Side-chain changes in a minibinder against a cupin protein

The binder covers a surface of strands and loops where aromatic rings, prolines and aliphatic side chains lie among charged groups, most of them acidic. This surface belongs to a cupin type-2 domain-containing protein from unclassified Nitrospirota. Every structure and binding outcome described here is computed, not measured.

Target sequence: MYRRLFNIKEILEKMPSQANRIVLFADEYTMASLWRLGPGEEIYPHQHPGSDDVWVVLKGEGEYWMEKDTSPCKLSEGMVALAPARHAHGVRNTGKESLVFVSMTAPQPADIEPVDGLANKAPKKK

Starting binder sequence: HPGETPAERKVRAQKLKLQIYGLEGKIAYLNYKLQNYMSEELREQVEELILKAEEAVADEFAEVVEMLKAMKQRLADHLAEVEQ

Computed backbone of the complex, before any changes:
Amino acid sequence: MYRRLFNIKEILEKMPSQANRIVLFADEYTMASLWRLGPGEEIYPHQHPGSDDVWVVLKGEGEYWMEKDTSPCKLSEGMVALAPARHAHGVRNTGKESLVFVSMTAPQPADIEPVDGLANKAPKKK
Amino acid sequence: HPGETPAERKVRAQKLKLQIYGLEGKIAYLNYKLQNYMSEELREQVEELILKAEEAVADEFAEVVEMLKAMKQRLADHLAEVEQ
């Protein structure tokens, strides 16, 4: 029997505050995960050779990293980020609270490959 | 690793975490498929992941490898029962 409803608030109460990921579900086409990063924590830049990765930000803020030739962008509550297949993406929590987002990858199965040399640097003031 | 700077160590640790996240995702996908059917093809996929995880030669993968081996054993037991 497939579980089809997931209460994020309840799941977050049980997640560690350090960087971690819980898989909500996976089926033949889609995997959804809940991510939590503490302040200053990062997900190293990576790409999925055959899958899109869509992030929906539920709480907090961060710096979202894309391809080498792009500037990092602010990522915050209410935003949706799309990383199409083979496009690099990563993030640093630049806020004082948890950065929480849902990631959906499709199609399955998804592979992960690190990408070096992006603009993943320490945040700076103007 | 000898001669590694703190920054290089951080990058290596983050890349290892990416590999672990990837394997955990594949385990979740395989668990979904095993709820619906078991086959020799799925057994082969689990074996391939075990080989890839063991090539990494990293203690951080040990728990994931044990999960995969348990899954492999469940597949083997099921397939043997069907053949009787």

The 84-residue helical binder begins with its first helix lying across the target. Each mutant is made from the baseline, the best design so far, and compared with it. All changes are in the binder.

What happens when p.Tyr21Met, p.Ala28Val and p.Tyr32Thr alter the first helix? The mutant ranks lower. In the baseline, Tyr21 rests against target Arg21 and Trp35, Ala28 meets target Val23, and Tyr32 covers target Tyr2, Ala26, Asp27 and Glu28. The mutant cannot be placed reliably, so its contacts are unknown. Losing broad aromatic surfaces may hurt, but no single change can be blamed.

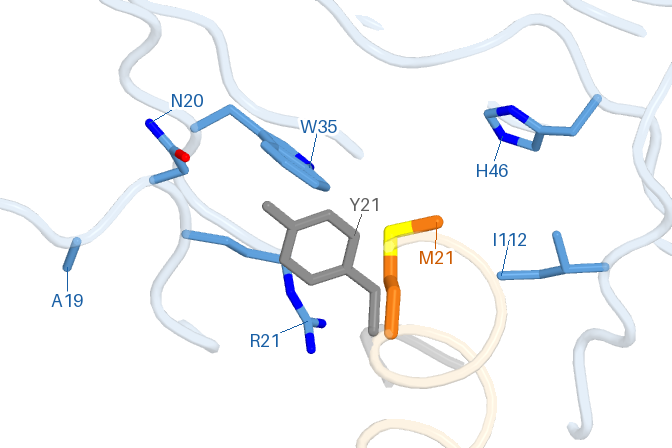
Binder p.Tyr21Met near target Arg21 and Trp35, with the old side chain gray, the new one orange and target residues blue. Throughout, dashed lines are the polar contacts of just the one model drawn; some don't hold up in repeat predictions, and the text doesn't count them.

How do p.Gln14Leu, p.Tyr29Arg and p.Glu44Gln fare together? Predicted affinity is about the same, and the baseline stays. Leu14 keeps contact with target Glu42 and Tyr44, though it cannot make glutamine's hydrogen bond to Glu42. Arg29 lies along target Gln108 and Pro109, as tyrosine does, but misses target Glu28. Binder position 44, in the second helix, has no lasting target contact with either side chain.

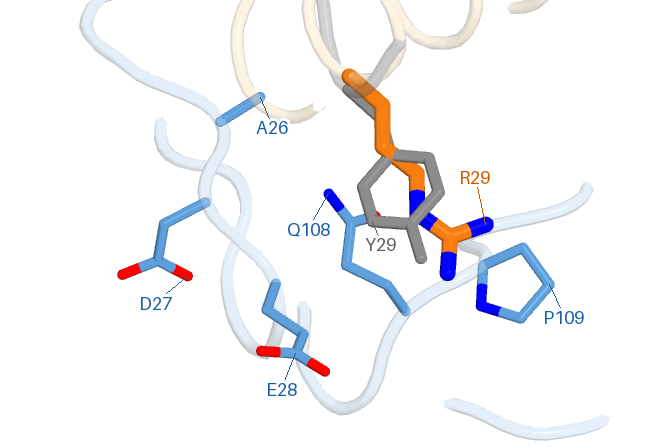
Binder p.Tyr29Arg beside target Glu28, Gln108 and Pro109.

What follows from p.Lys17Gln, p.Tyr29Ile and p.Tyr32Leu? The predicted effect is negative. Position 17 loses a faint contact with target Ala19. Ile29 retains only target Gln108, Leu32 retains only target Tyr2, and binder Asn36 loses its hydrogen bond to that tyrosine. The shorter aliphatic side chains seem to cover these target loops less well than the rings do.

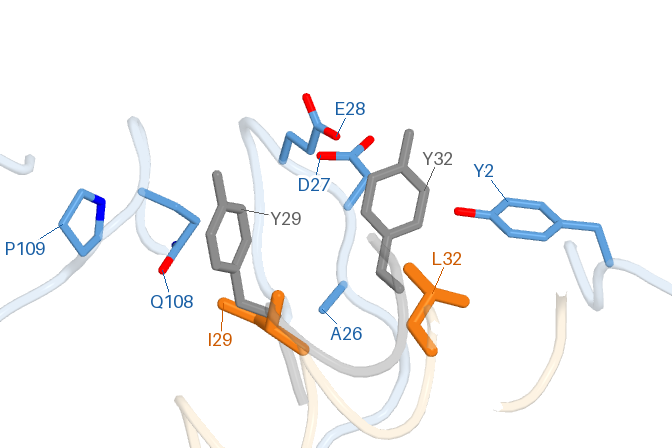
Binder p.Tyr32Leu and p.Tyr29Ile with target Tyr2, Glu28, Gln108 and Pro109.

What does p.His78Phe do in the third helix? It comes out behind in the prediction. His78 has no persistent target contact, and the mutant's position on the target is uncertain, so contacts do not explain the result.

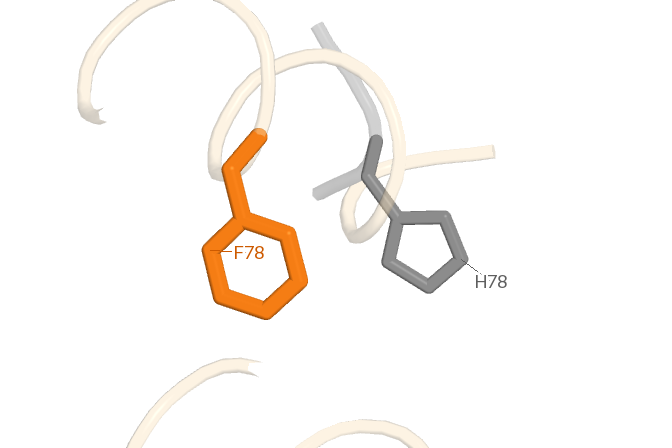
Binder p.His78Phe, overlaid on the earlier design's pose, with no target residue near enough to draw.

How does the complex respond to p.Lys15Met, p.Leu18Glu and p.Ala28Val? Predicted affinity falls sharply. Baseline Lys15 forms a salt bridge with target Asp116, while Leu18 nestles among target Tyr44, His46, Ile112 and Pro114. No dependable arrangement emerges for the mutant. Removing the salt bridge and putting a carboxylate into a largely nonpolar patch are both plausible costs, and Val28 could crowd target Val23.

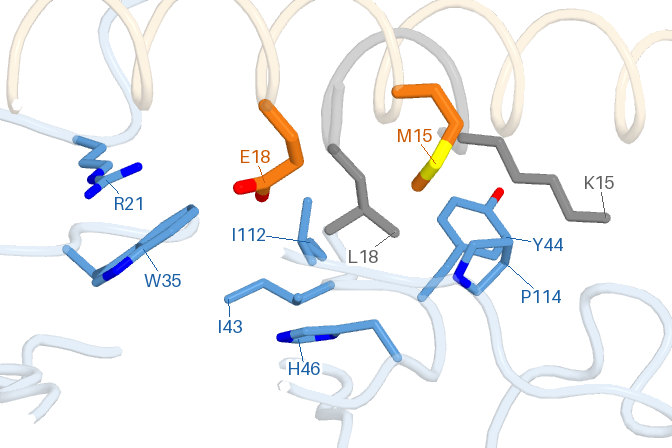
Binder p.Leu18Glu and p.Lys15Met with target Tyr44, His46, Ile112 and Pro114.

Where does p.Lys15His leave the design? It ranks about level and is not kept. His15 still lies against target Tyr44 and Pro114, and a hydrogen bond to target Asp116 replaces the salt bridge, although binder Val11 loses touch with Tyr44. A full positive charge appears dispensable when packing and a polar link remain.

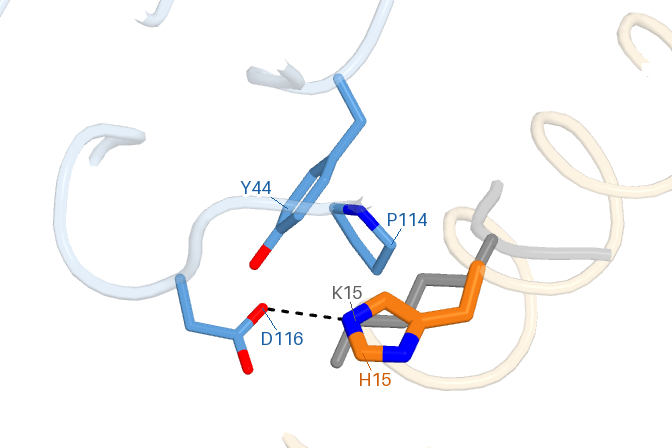
Binder p.Lys15His beside target Tyr44, Pro114 and Asp116.

What is the effect of p.Lys10Arg, p.Gln14Trp and p.Gly22Tyr? The set is predicted to destabilize the complex. In the baseline, Lys10 and Gln14 make polar links to target Glu42, and Gly22 just grazes target Arg21 and Ile112. A tyrosine may not fit where glycine sits, but without a trustworthy model of the mutant complex this is conjecture.

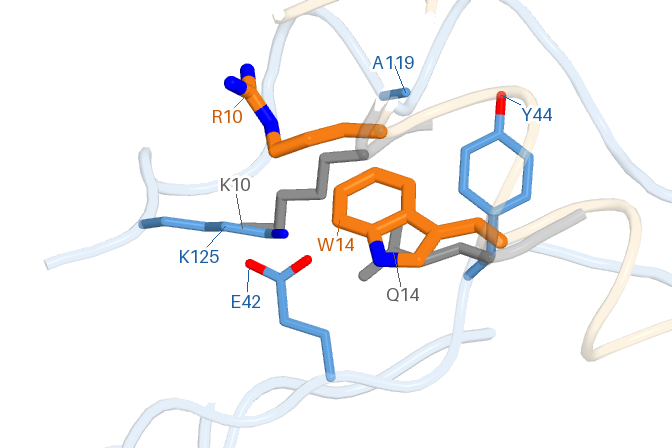
Binder p.Gln14Trp and p.Lys10Arg near target Glu42 and Tyr44.

How does p.Tyr21Leu fare alone? Predicted affinity falls. Tyr21 lies against target Arg21 and Trp35 and has a backbone hydrogen bond with that arginine, whereas the leucine mutant has no reliable placement. An aromatic ring can pair favorably with both guanidinium and indole groups, which may be why a plain hydrophobic side chain is not enough.

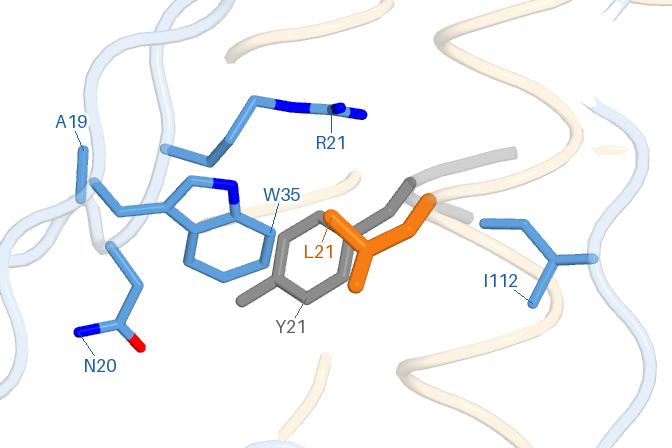
Binder p.Tyr21Leu next to target Arg21 and Trp35.

What comes of p.Leu18Gly, p.Glu24Lys and p.Asn36Gly? This mutant ranks far lower. Its contacts cannot be read with confidence, but the glycines remove the side chains that meet the patch around target Tyr44 and reach target Tyr2. Lys24 also puts a positive charge where glutamate pairs with target Arg21. Lost packing and charge repulsion could both contribute.

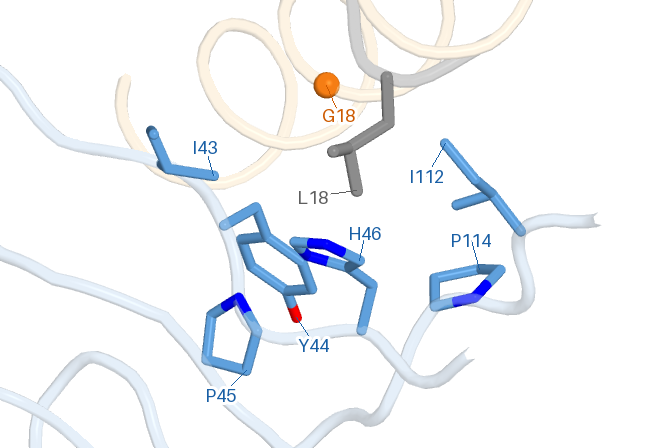
Binder p.Leu18Gly among target Tyr44, His46, Ile112 and Pro114.

What does p.Asn36Tyr do in the loop after the first helix? The predicted effect is roughly neutral, and the baseline stands. Asn36 touches and hydrogen-bonds to target Tyr2, while Tyr36 only brushes it. That bond therefore seems to contribute little.

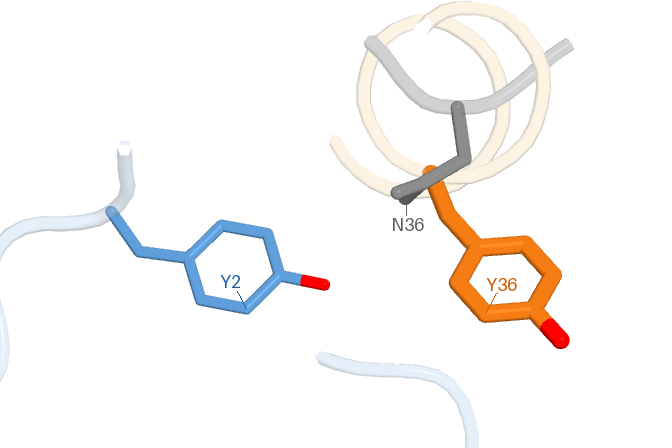
Binder p.Asn36Tyr beside target Tyr2.

How do p.Gln14Arg, p.Gly25Trp and p.Asn36Ala compare with the baseline? They come out far behind in the prediction. Gln14 and Asn36 hydrogen-bond to target Glu42 and Tyr2, respectively, and Gly25 skims target Arg21 and Met31. The mutant finds no convincing fit. Bulk at position 25 might hold the helix away from the target's strands, though that change is not isolated.

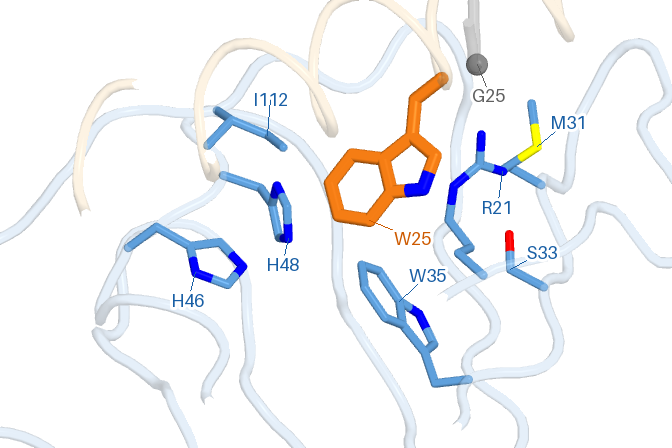
Binder p.Gly25Trp with target Arg21, Met31 and Trp35.

What happens with p.Val11Trp, p.Glu24Thr and p.Met67Glu? Predicted affinity rises greatly, and this mutant becomes the baseline. Trp11 keeps valine's contact with target Tyr44 and also reaches target Lys121, Ala122 and Pro123. Thr24 trades the salt bridge with target Arg21 for a hydrogen bond, while position 67, in the third helix, has no steady partner on the target before or after. Elsewhere, binder Lys17 gains a hydrogen bond to target Asn20, and Glu54 and Glu55 of the second helix meet target Ile22 and Pro16, respectively. Binder Asn36 loses its bond to target Tyr2. The broader interface may explain the gain, but this mutant cannot show which change is responsible.

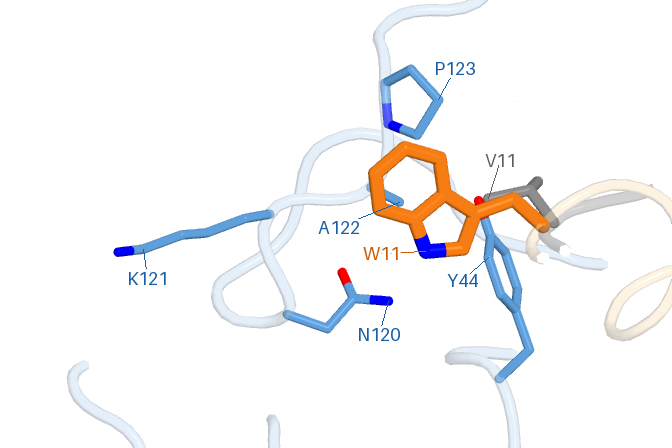
Binder p.Val11Trp with target Tyr44, Lys121, Ala122 and Pro123.

How does this baseline respond to p.Gln14Trp, p.Gly25Ile and p.Glu55Arg? The predicted effect is strongly negative. Trp14 lies against target Ile43 and Tyr44 but lacks the bond to target Glu42, and Arg55 has only glancing contact with target Pro16 and Gln18. Ile25 presses on target Met31, while binder Tyr21 loses its backbone hydrogen bond with target Arg21. This would fit a helix displaced by bulk at position 25, although the other changes may share the blame.

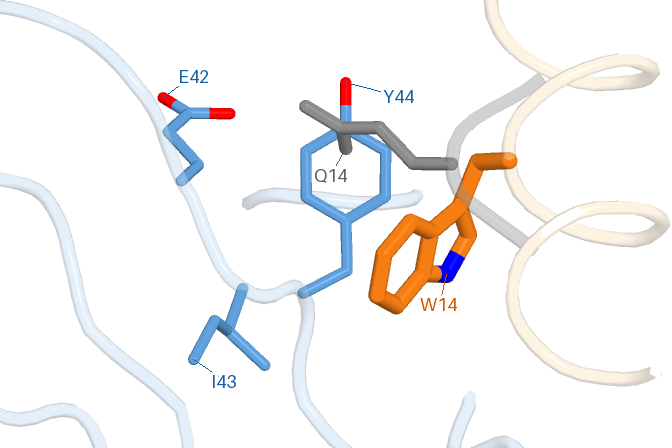
Binder p.Gln14Trp beside target Glu42, Ile43 and Tyr44.

What do p.Tyr21Arg, p.Lys33Asp and p.Glu54Gln bring? They are predicted to destabilize the complex severely. Baseline Tyr21 meets target Arg21 and Trp35, Lys33 forms a salt bridge with target Glu28, and Glu54 touches target Ile22. The mutant's placement is unresolved, but repulsion is a reasonable guess, since the new arginine would face an arginine and the new aspartate a glutamate.

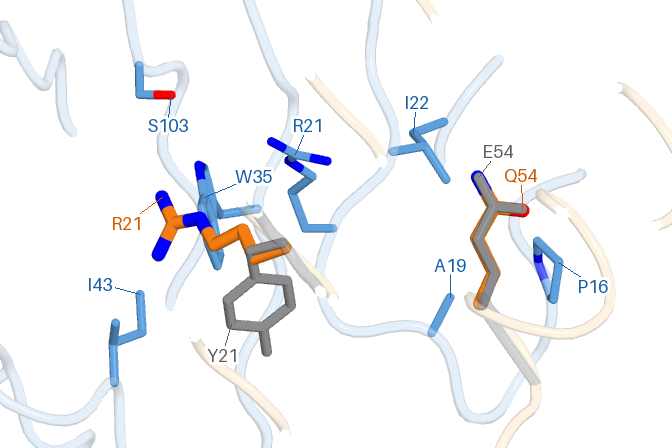
Binder p.Tyr21Arg and p.Glu54Gln, overlaid on the earlier design's pose, with target Arg21, Ile22 and Trp35.

Where does a mutant with p.Leu18Met, p.Tyr21Gly and p.Glu54Ser stand? It ranks much lower. Met18 keeps leucine's partners. Gly21 preserves the backbone hydrogen bond but gives up the packing against target Arg21 and Trp35, and Ser54 leaves target Ile22 for light contacts nearby. Binder Thr24 also loses its bond to target Arg21, and binder Tyr29 exchanges target Pro109 for Asp27. The missing ring is a likely contributor, given the result with leucine at position 21.

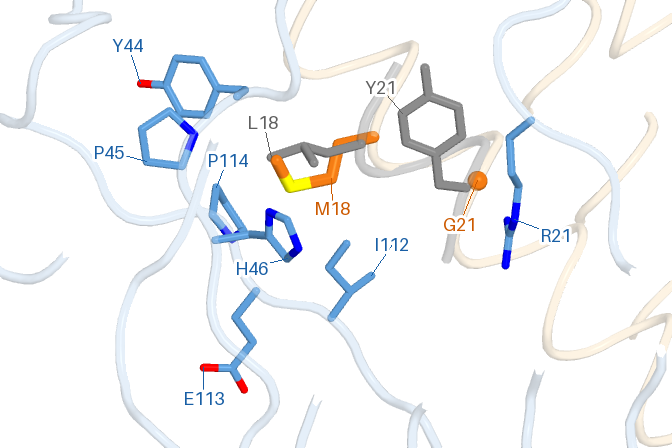
Binder p.Leu18Met and p.Tyr21Gly with target Arg21, Tyr44, His46 and Ile112.

What happens when p.Trp11Val restores the original residue? The mutant comes out ahead in the prediction and becomes the baseline. Val11 touches only target Tyr44, giving up target Lys121, Ala122 and Pro123, so the contacts alone do not explain the gain. Perhaps holding that stretch near the target's C terminus costs more than it returns. The earlier advance evidently comes from Thr24, Glu67 or both, and both are carried forward.

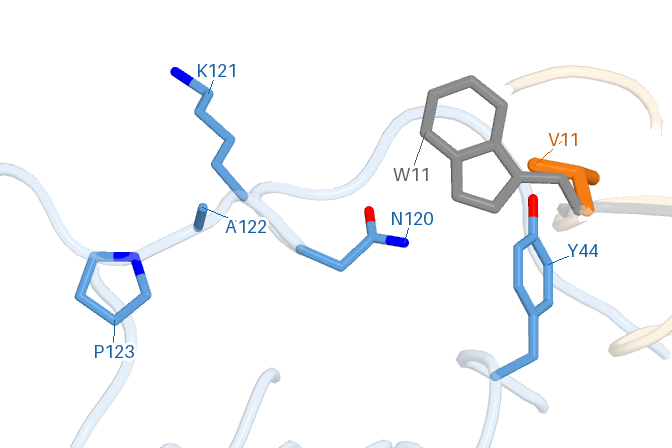
Binder p.Trp11Val with target Tyr44, Lys121, Ala122 and Pro123.

What results from p.Gln14Met, p.Tyr29Arg and p.Glu54Tyr? Predicted affinity falls steeply. In the baseline, Gln14 bonds to target Glu42, Tyr29 covers target Gln108 and Pro109, and Glu54 meets target Ile22. The mutant yields no credible arrangement. Since an earlier mutant tolerates Arg29 alongside a nonpolar residue at position 14, suspicion leans toward Tyr54, without proof.

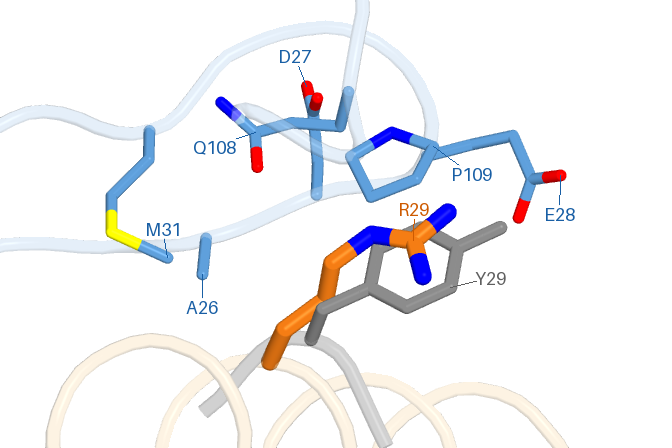
Binder p.Tyr29Arg near target Glu28, Gln108 and Pro109.

How do p.Gln45Glu, p.Glu54Tyr and p.His78Phe act in the second and third helices? The mutant comes out far behind in the prediction. Positions 45 and 78 lack lasting target contacts either way, and Tyr54 loses glutamate's contact with target Ile22. Binder Lys17 loses its bond to target Asn20, binder Lys26 its packing against target Asp111, and binder Lys33 its salt bridge with target Glu28. Tyr54 may disturb how the binder sits, but Phe78 is also unfavorable by itself on the starting design.

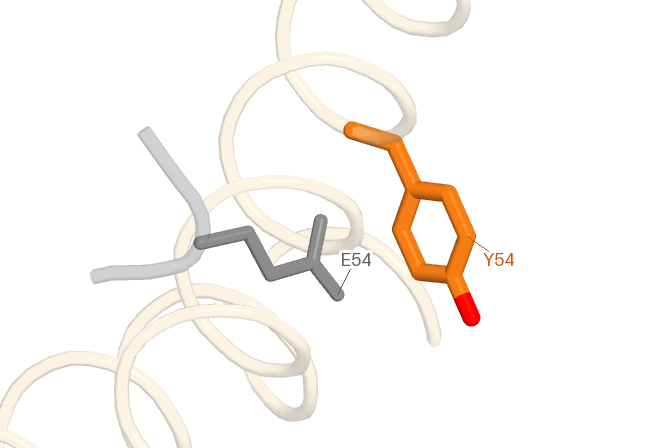
Binder p.Glu54Tyr, with the old binder overlaid on the new pose and no target residue near enough to draw.

What difference does p.Leu18Ile make? Predicted affinity is essentially unchanged, and leucine stays. Ile18 keeps target Tyr44, His46 and Ile112 but misses Pro114, suggesting that this patch accepts a differently branched hydrophobic side chain.

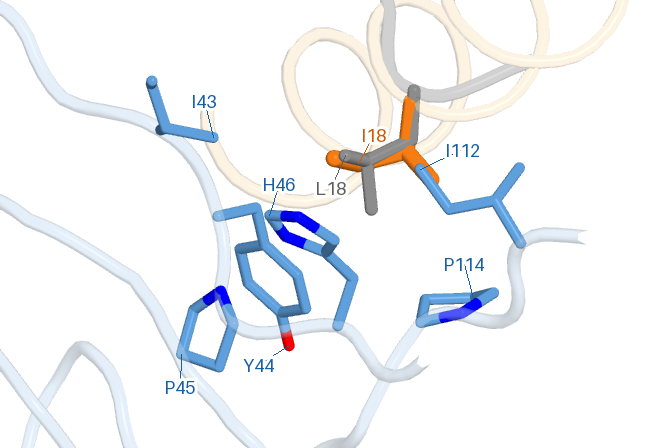
Binder p.Leu18Ile among target Tyr44, His46, Ile112 and Pro114.

The best design overall differs from the start by p.Glu24Thr and p.Met67Glu. It ranks far higher, and its interface is predicted with confidence.

Final binder sequence: HPGETPAERKVRAQKLKLQIYGLTGKIAYLNYKLQNYMSEELREQVEELILKAEEAVADEFAEVVEELKAMKQRLADHLAEVEQ

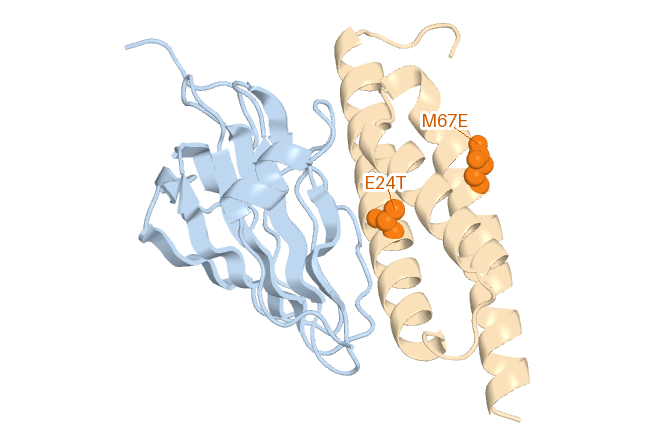
The final complex, with the target pale blue, the binder pale orange and the side chains from p.Glu24Thr and p.Met67Glu as orange spheres.

The predictions favor an interface carried by the first helix. At its center are a medium-sized hydrophobic side chain at position 18, facing target Tyr44, His46 and Ile112, and tyrosine at 21, against target Arg21 and Trp35. Evidence from combined changes also supports tyrosine at 32, a long or broad side chain at 29 and glycine at 22 and 25.

Around that center, the favored design pairs binder Lys10, Lys15, Lys26 and Lys33 with acidic target residues, although histidine serves about as well at 15. It combines Thr24, hydrogen-bonded to target Arg21, with Glu67 away from the interface, and sets Glu54 and Glu55 against target Ile22 and Pro16. The predictions disfavor tryptophan at 11, phenylalanine at 78 and removal of the ring at 21. Less directly, they argue against charge or glycine at 18, bulk at 22, 25 or 54, and like charges facing target Arg21 or Glu28.